# Reading a minibinder's interface with a DivIVA domain-containing protein

The target is a DivIVA domain-containing protein from Ruminococcus, and the sequence used here may be just one domain of it.

Target sequence: MGLLDKLLNEGNNDEKNVNGSEQAAEGVLRTVRFGGYDRKETLMAINRLQNEIYALEQALNAKKLGMSYKVPPEEELSPISRAMTGGFSEKDANTYFDELFEQIRVLREKLAEDGEE

The binder is a 93-residue minibinder, starting from this sequence: MITVSFEIPLSRVSTDEDNPAAAAMRRAVEALEESSLRVFYFFRDPDGKPQILEAERKPGGRLRVTVYGFNVESEEEAEAKAARIRASILARQ

A model of the two together, with the target as the first chain:
Amino acid sequence: MGLLDKLLNEGNNDEKNVNGSEQAAEGVLRTVRFGGYDRKETLMAINRLQNEIYALEQALNAKKLGMSYKVPPEEELSPISRAMTGGFSEKDANTYFDELFEQIRVLREKLAEDGEE
Amino acid sequence: MITVSFEIPLSRVSTDEDNPAAAAMRRAVEALEESSLRVFYFFRDPDGKPQILEAERKPGGRLRVTVYGFNVESEEEAEAKAARIRASILARQ
Repeated sequence: MGLLDKLLNEGNNDEKNVNGSEQAAEGVLRTVRFGGYDRKETLMAINRLQNEIYALEQALNAKKLGMSYKVPPEEELSPISRAMTGGFSEKDANTYFDELFEQIRVLREKLAEDGEE
Repeated sequence: MITVSFEIPLSRVSTDEDNPAAAAMRRAVEALEESSLRVFYFFRDPDGKPQILEAERKPGGRLRVTVYGFNVESEEEAEAKAARIRASILARQ
């Protein structure tokens, strides 16, 4: 029983959806001795996704204020290479990526939702 | 990308839950006790900008912290950010 079990105790997922913007997903990625995702590519992908979330949050805030805004373009994530040693745990990385993609999906849905009215 | 590293005693890590950097560092310490070689923490600063910290346990009850400056344009800016993060992590008593 470790940190991962503590994170999985939110199995109801109610708390993930509660307050939104300022509680952007925090991530913990461990390295492994052998294998794993390439660290540089993974860090760059996460940084790009987090910047997309930030831009979406700014766009949504501007929309709520009746100001002009740009919809950030949707970008595909390139496959990440595997490392021989010292890569990121694939389980940790995939869990965090899923959380980031879900945040992006929700934000884009909210941004489009108000537009139909 | 500019990185800045510093070392702190594990006993000096703040337990203040109101500080995101200290909370992230406590999570790093917990993860390292689960036989991880290193852990990386991803969080947002108060301005909403993404931040990345690396933590590695060192001999003598010390923790090496590396601040990654993906969005930092100068070494001076990187050093200033790292100093602020270090101050936020440390308990002042």

The site on the target combines a short strand (V28 to R30), the loop residues flanking it, and a helical surface running from R39 to E57, with F88 and Y96 nearby. All the structures and binding outcomes described here come from computation, and none has been measured. Each step makes one substitution in the incumbent, the best design so far, and is judged against it.

## The strand pairing and the loop leading into it

Binder loop residue R38 makes backbone hydrogen bonds with target T31 and lies close to target R39. What does R38P do?

Computed binding goes up sharply, and the variant becomes the incumbent. P38 keeps the bonds to T31, while binder R27 gains contact with target E26. Proline probably helps by holding the loop in a shape suited to those bonds, and it also removes a positive charge from beside R39.

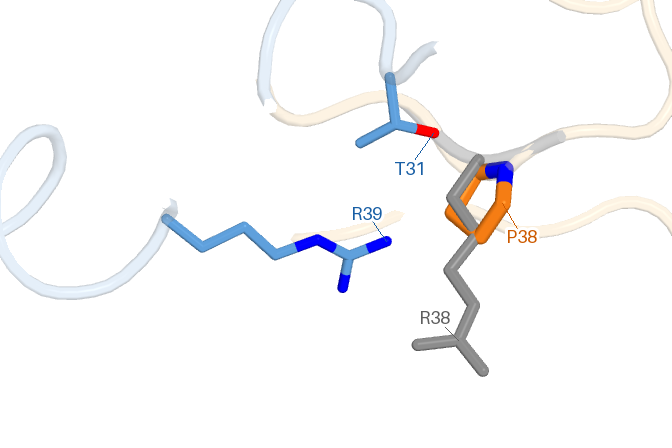
R38P beside target T31 and R39, with the old side chain in gray, the new one in orange and target residues in blue. Each close-up shows one of several predicted models, with close polar atoms joined by dashes; some don't hold up in repeat predictions, and the text doesn't count them.

In the binder's second strand, F42 pairs its backbone with target G27 and packs against G27, L29, I46 and Y96. How does F42R fare?

It is predicted to impair binding severely, so the incumbent stands. The variant cannot be placed reliably on the target, which leaves its contacts uncertain. A charged side chain is presumably a poor replacement for an aromatic ring on this largely hydrophobic patch.

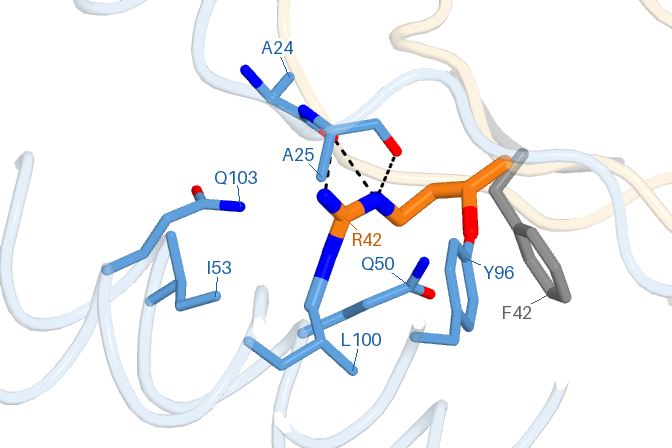
F42R, shown with target residues including Q50, I53, Y96 and L100.

## The loop facing the target helix

Binder G48 sits in a loop and only grazes target Y54. What follows from G48P?

The substitution is computed to be favorable and is carried forward. P48 rests against Y54, and binder I52 gains packing with target Q50, although binder R27 loses its hydrogen bond to target E26. The proline ring may offer the tyrosine a surface that glycine lacks.

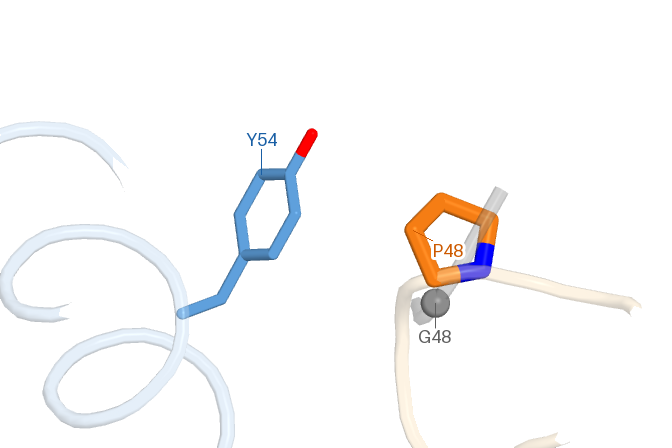
G48P next to target Y54.

In the same binder loop, P50 lies against target Q50. Which way does P50Y move the prediction?

Computed binding goes down steeply, and P50 stays. The tyrosine finds no stable contact with the target, and packing is rearranged elsewhere, with binder I52 trading target Q50 for L43. The loop may depend on proline's compact shape and restricted backbone.

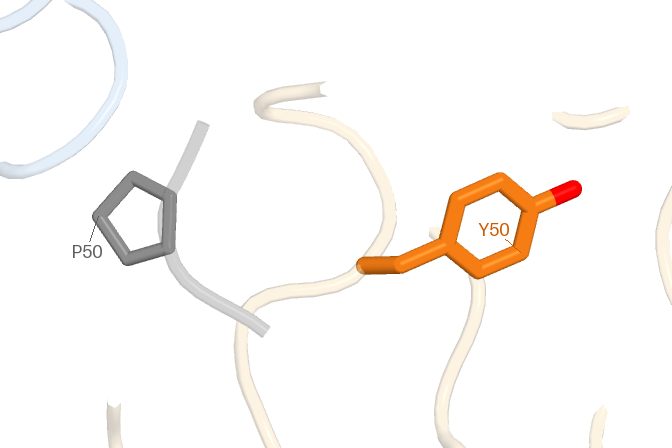
P50Y, with the old binder laid onto the new pose and no target residue near enough to draw.

## Side chains around the paired strand

A31, in the binder's first helix, touches target R30. What is the effect of A31L?

This step is predicted to impair binding and is set aside. Leucine meets target V28 instead, while binder V39 loses its packing with target V28 and R30. The larger side chain seems to gain its contact at a neighbor's expense.

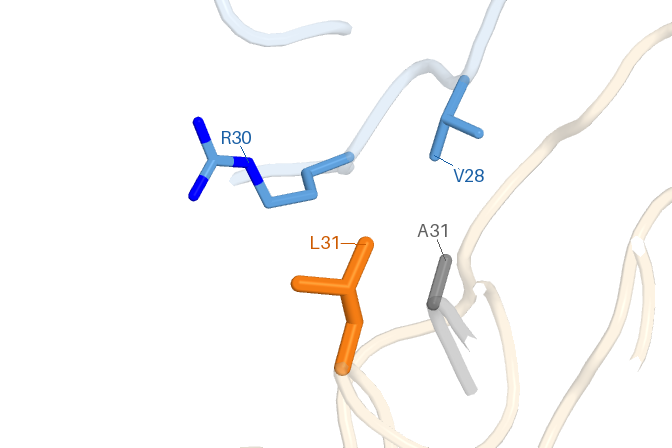
A31L with target V28 and R30.

On the binder's third strand, I52 packs against target N47 and Q50. How does I52Q compare?

Computed binding goes down, so isoleucine remains. Glutamine only brushes target L43, N47 and Q50. Even polar residues offer carbon atoms to pack against, and a branched hydrophobic side chain probably uses them better than a flexible amide does.

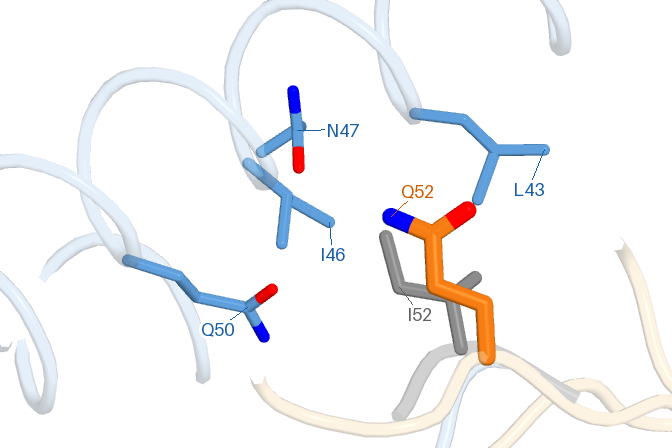
I52Q with target L43, I46, N47 and Q50.

Just past the second strand, binder R44 forms a salt bridge with target E57. What happens with R44S?

The change is computed to be unfavorable and is not kept. Serine makes only glancing contact with target Q23. It has neither the reach nor the charge to pair with E57, which is the likely cost.

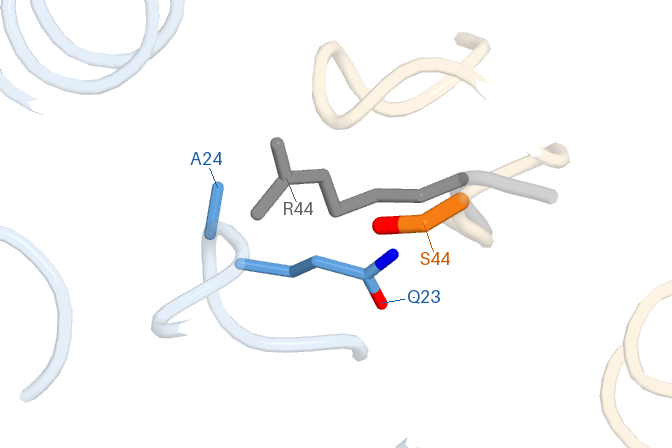
R44S with target Q23 and A24, the old binder laid onto the new pose.

## The loops at either end of the second strand

Binder loop residue L37 nestles against target V32 and R33. What does L37K bring?

It brings a large drop in computed binding, and the incumbent holds. Lysine scarcely reaches target T31, and the backbone-to-backbone hydrogen bond between binder P38 and T31 disappears. Leucine's packing may help seat the adjacent backbone, and a positive charge near R33 could add to the penalty.

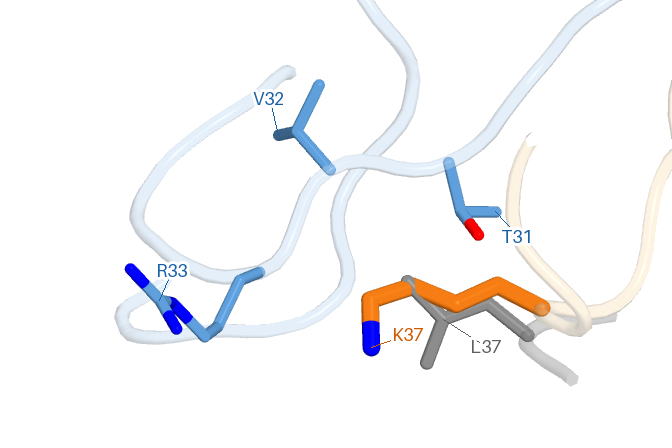
L37K with target T31, V32 and R33.

Next door, binder P38 hydrogen-bonds to target T31 through its backbone. Where does P38H leave the design?

The substitution is computed to be strongly unfavorable, so proline is retained. The binder shifts on the target, histidine merely skims V28 through T31 and R39, and binder L37 loses its hold on target V32 and R33. Since histidine is mostly uncharged, proline's advantage probably goes beyond the absence of arginine's charge.

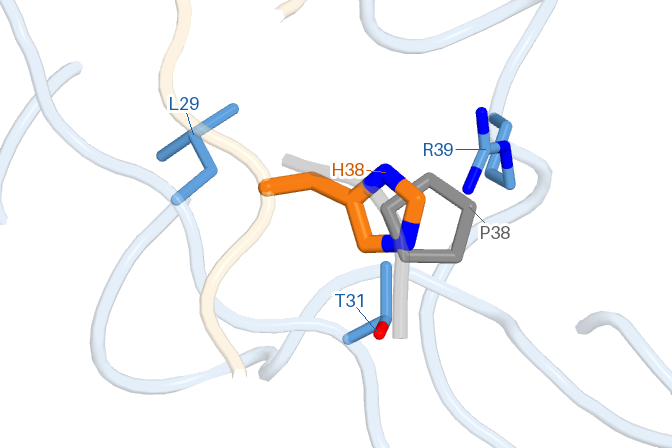
P38H with target L29, T31 and R39.

At the other end of the strand, binder P50 rests on target Q50. What is the result of P50L?

Computed binding falls a long way, and the variant is dropped. Leucine still packs against Q50, but binder V39 loses target V28 and binder I52 loses Q50, just as with tyrosine. Touching Q50 is apparently not enough, which points to a role for proline in shaping the loop.

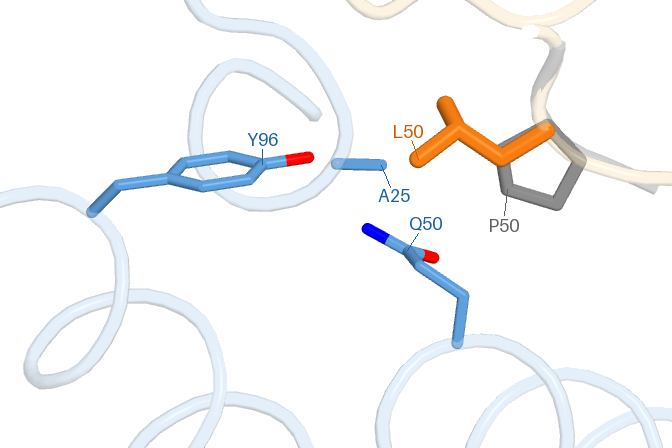
P50L with target A25, Q50 and Y96.

Binder L37 contacts target V32 and the positively charged R33. How does L37D turn out?

It is predicted to impair binding greatly, and leucine stays. Aspartate does form a salt bridge with R33, but the packing against V32 is gone. The charge pair seems unable to repay the loss of hydrophobic contact and the cost of drawing a carboxylate out of water.

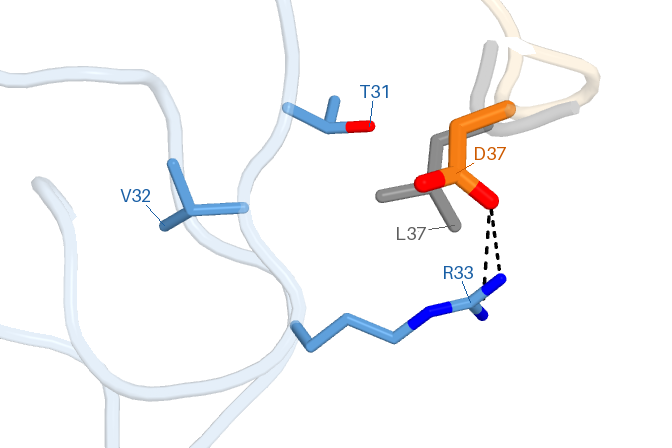
L37D with target T31, V32 and R33.

Binder P38 meets target T31 through backbone hydrogen bonds. What comes of P38L?

Computed binding goes down heavily, leaving the incumbent in place. Leucine packs against target L29 and L43, but in a different binding pose and without the bonds to T31. With arginine, histidine and leucine all well behind proline, the backbone constraint looks like the feature that matters.

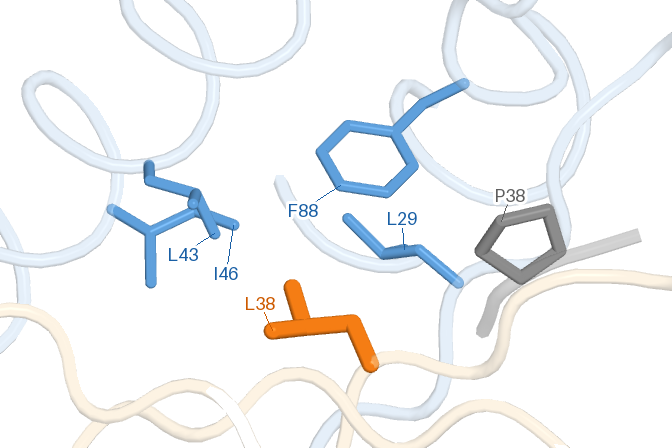
P38L with target L29, L43, I46 and F88, the old binder laid onto the new pose.

## Contacts with the target's arginines and helix

E54, on the binder's third strand, forms a salt bridge with target R39. What does E54D do to the prediction?

The step is computed to be highly unfavorable, and glutamate is kept. Aspartate holds no lasting contact with the target. It carries the same charge but is one methylene shorter, so the salt bridge probably depends on reach.

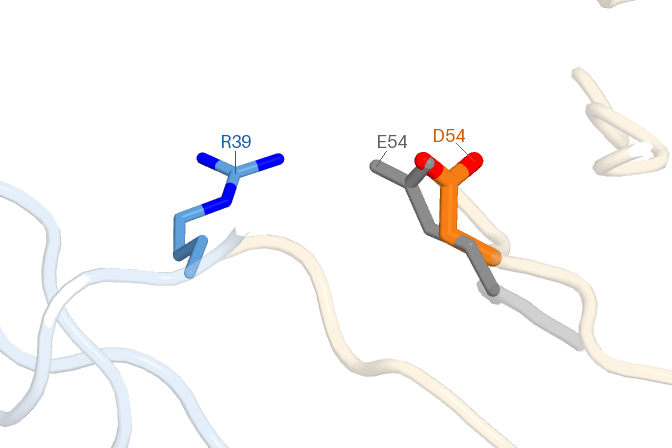
E54D with target R39.

Binder L37 lies against target V32 and R33. How does the design respond to L37W?

Computed binding drops sharply, and the incumbent is unchanged. Tryptophan keeps contact with R33 but not V32, binder P38 loses its backbone pairing with target T31, and binder V39 comes off target R30. Hydrophobic character alone does not seem sufficient, as the bulky ring probably fits this spot poorly.

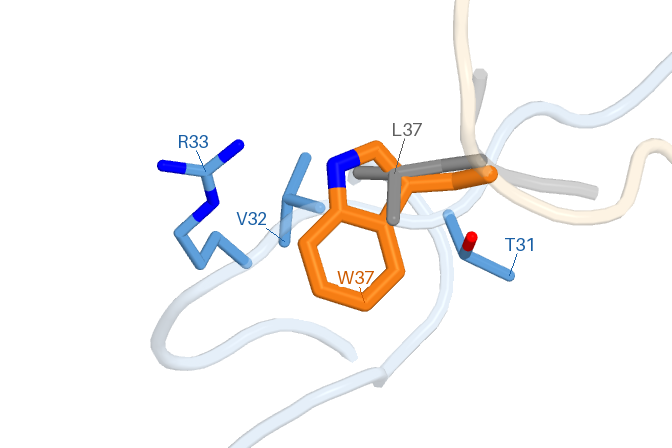
L37W with target T31, V32 and R33.

Binder loop residue K49 leans on target Y54. What is predicted for K49H?

It is predicted to impair binding, so lysine remains. Histidine packs against target N51 and Y54 and hydrogen-bonds to N51, while binder I52 loses contact with target Q50. These contacts do not clearly explain the decline.

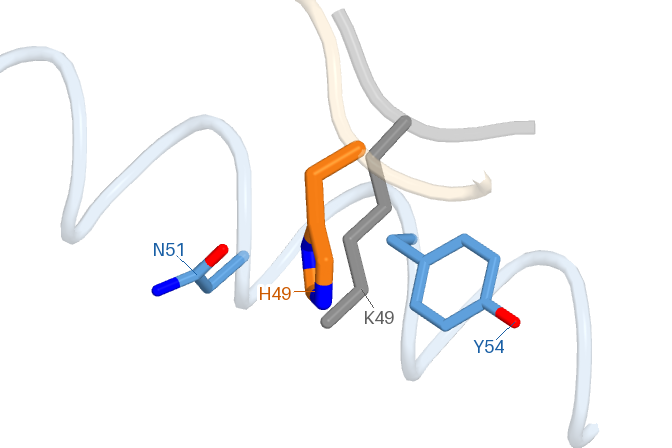
K49H with target N51 and Y54.

## The second strand and its flanking loops

Binder F40 pairs its backbone with target L29, and its ring touches target R39, L43 and F88. What does F40V do?

Computed binding goes up, and this variant takes over as the incumbent. Valine keeps the backbone bond and packs against L29 and F88, while binder L37 gains contact with target T31. Valine's preference for strands and its smaller size may let the paired strands settle together more comfortably.

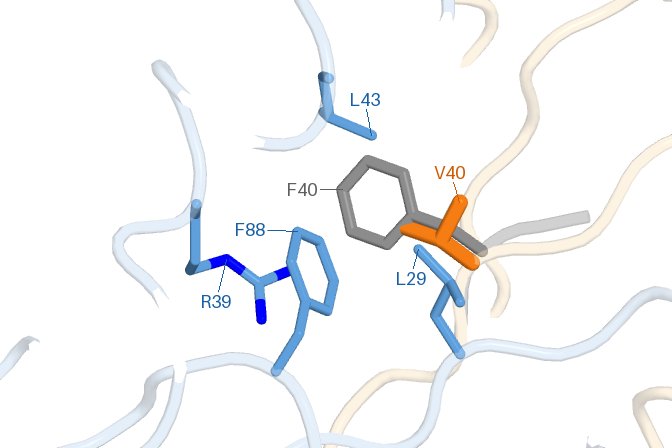
F40V with target L29, R39, L43 and F88.

Binder P48 sits against target Y54. What happens when P48G restores the starting residue there?

Computed binding is essentially unchanged, and the incumbent keeps its proline. Glycine hardly touches Y54, and binder K49 loses a hydrogen bond it now makes to target N51. The contacts do not explain why this costs so little. Proline's earlier advantage may depend on the rest of the design, which now includes V40.

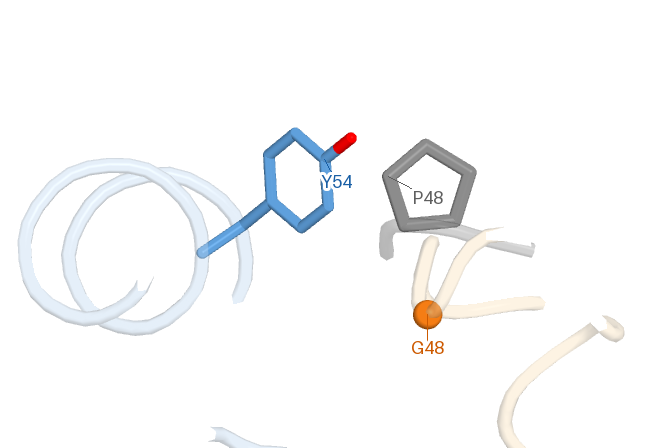
P48G with target Y54, the old binder laid onto the new pose.

Binder F42 still pairs with target G27 and packs against G27, L29, I46 and Y96. How does F42R fare alongside V40 and P48?

It is again computed to be very unfavorable and is discarded. The pose shifts, and arginine makes only faint contact with target Q50 and Y96, without the backbone bond to G27. The same outcome in two backgrounds supports the idea that this patch needs a hydrophobic partner.

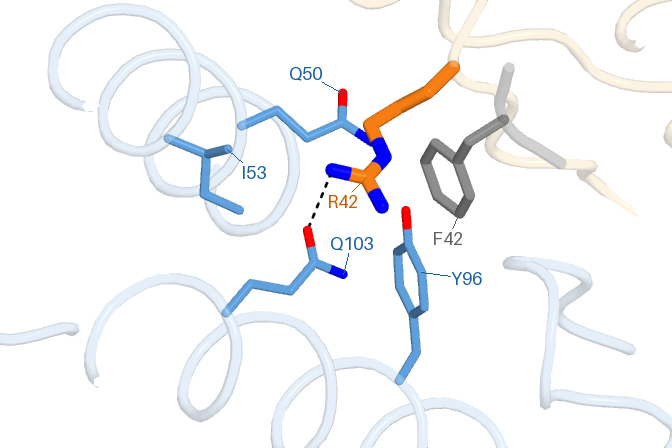
F42R with target Q50, I53, Y96 and Q103, the old binder laid onto the new pose.

Binder L37 now packs against target T31, V32 and R33. What is the effect of L37E?

Computed binding goes down, and leucine is retained. Glutamate touches only T31, binder P38 loses its backbone pairing with that residue, and binder A31 parts from target R30. Like the other replacements here, it gives up V32, suggesting that leucine's size and nonpolar shape both count.

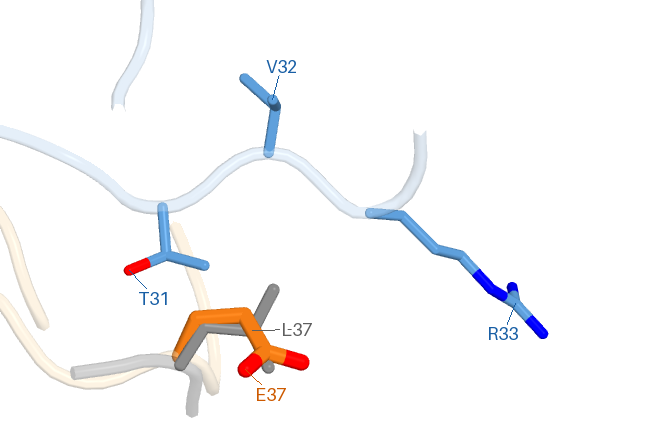
L37E with target T31, V32 and R33.

## The interface as a whole

The best design overall carries R38P, F40V and G48P, and its predicted binding is far better than that of the starting design.

Final sequence: MITVSFEIPLSRVSTDEDNPAAAAMRRAVEALEESSLPVVYFFRDPDPKPQILEAERKPGGRLRVTVYGFNVESEEEAEAKAARIRASILARQ

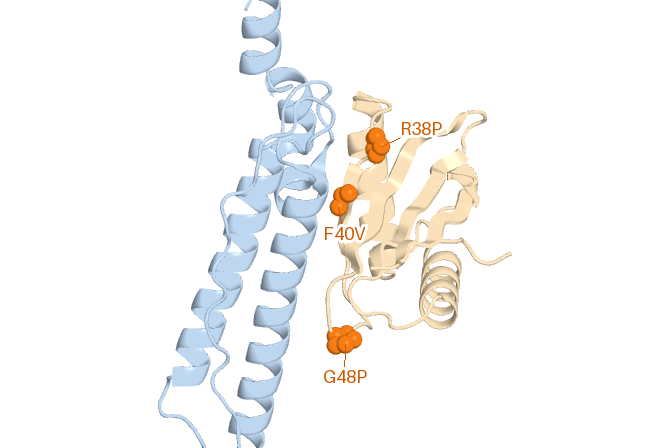
The whole final complex, with the target in pale blue, the binder in pale orange and the side chains that differ from the start as orange spheres.

The predictions favor a binder whose backbone at positions 38, 40 and 42 pairs with target T31, L29 and G27. Along that stretch they prefer leucine at 37 against target V32 and R33, proline at 38, valine over phenylalanine at 40, and phenylalanine at 42 on the patch formed by target L29, I46 and Y96.

Facing the target helix, they favor proline at binder position 50, isoleucine at 52 and lysine over histidine at 49. Long charged side chains supply the salt bridges, from binder R44 to target E57 and from binder E54 to target R39. Proline at 48 is a less certain preference, helpful in one background and neutral in another.

The changes to avoid, according to the predictions, are charge or great bulk at binder position 37, arginine at 42, leucine in place of the small alanine at 31, shorter residues at 44 or 54, and replacing the prolines at 38 and 50. A new salt bridge or hydrogen bond is no guarantee of better computed binding, especially where existing packing is lost.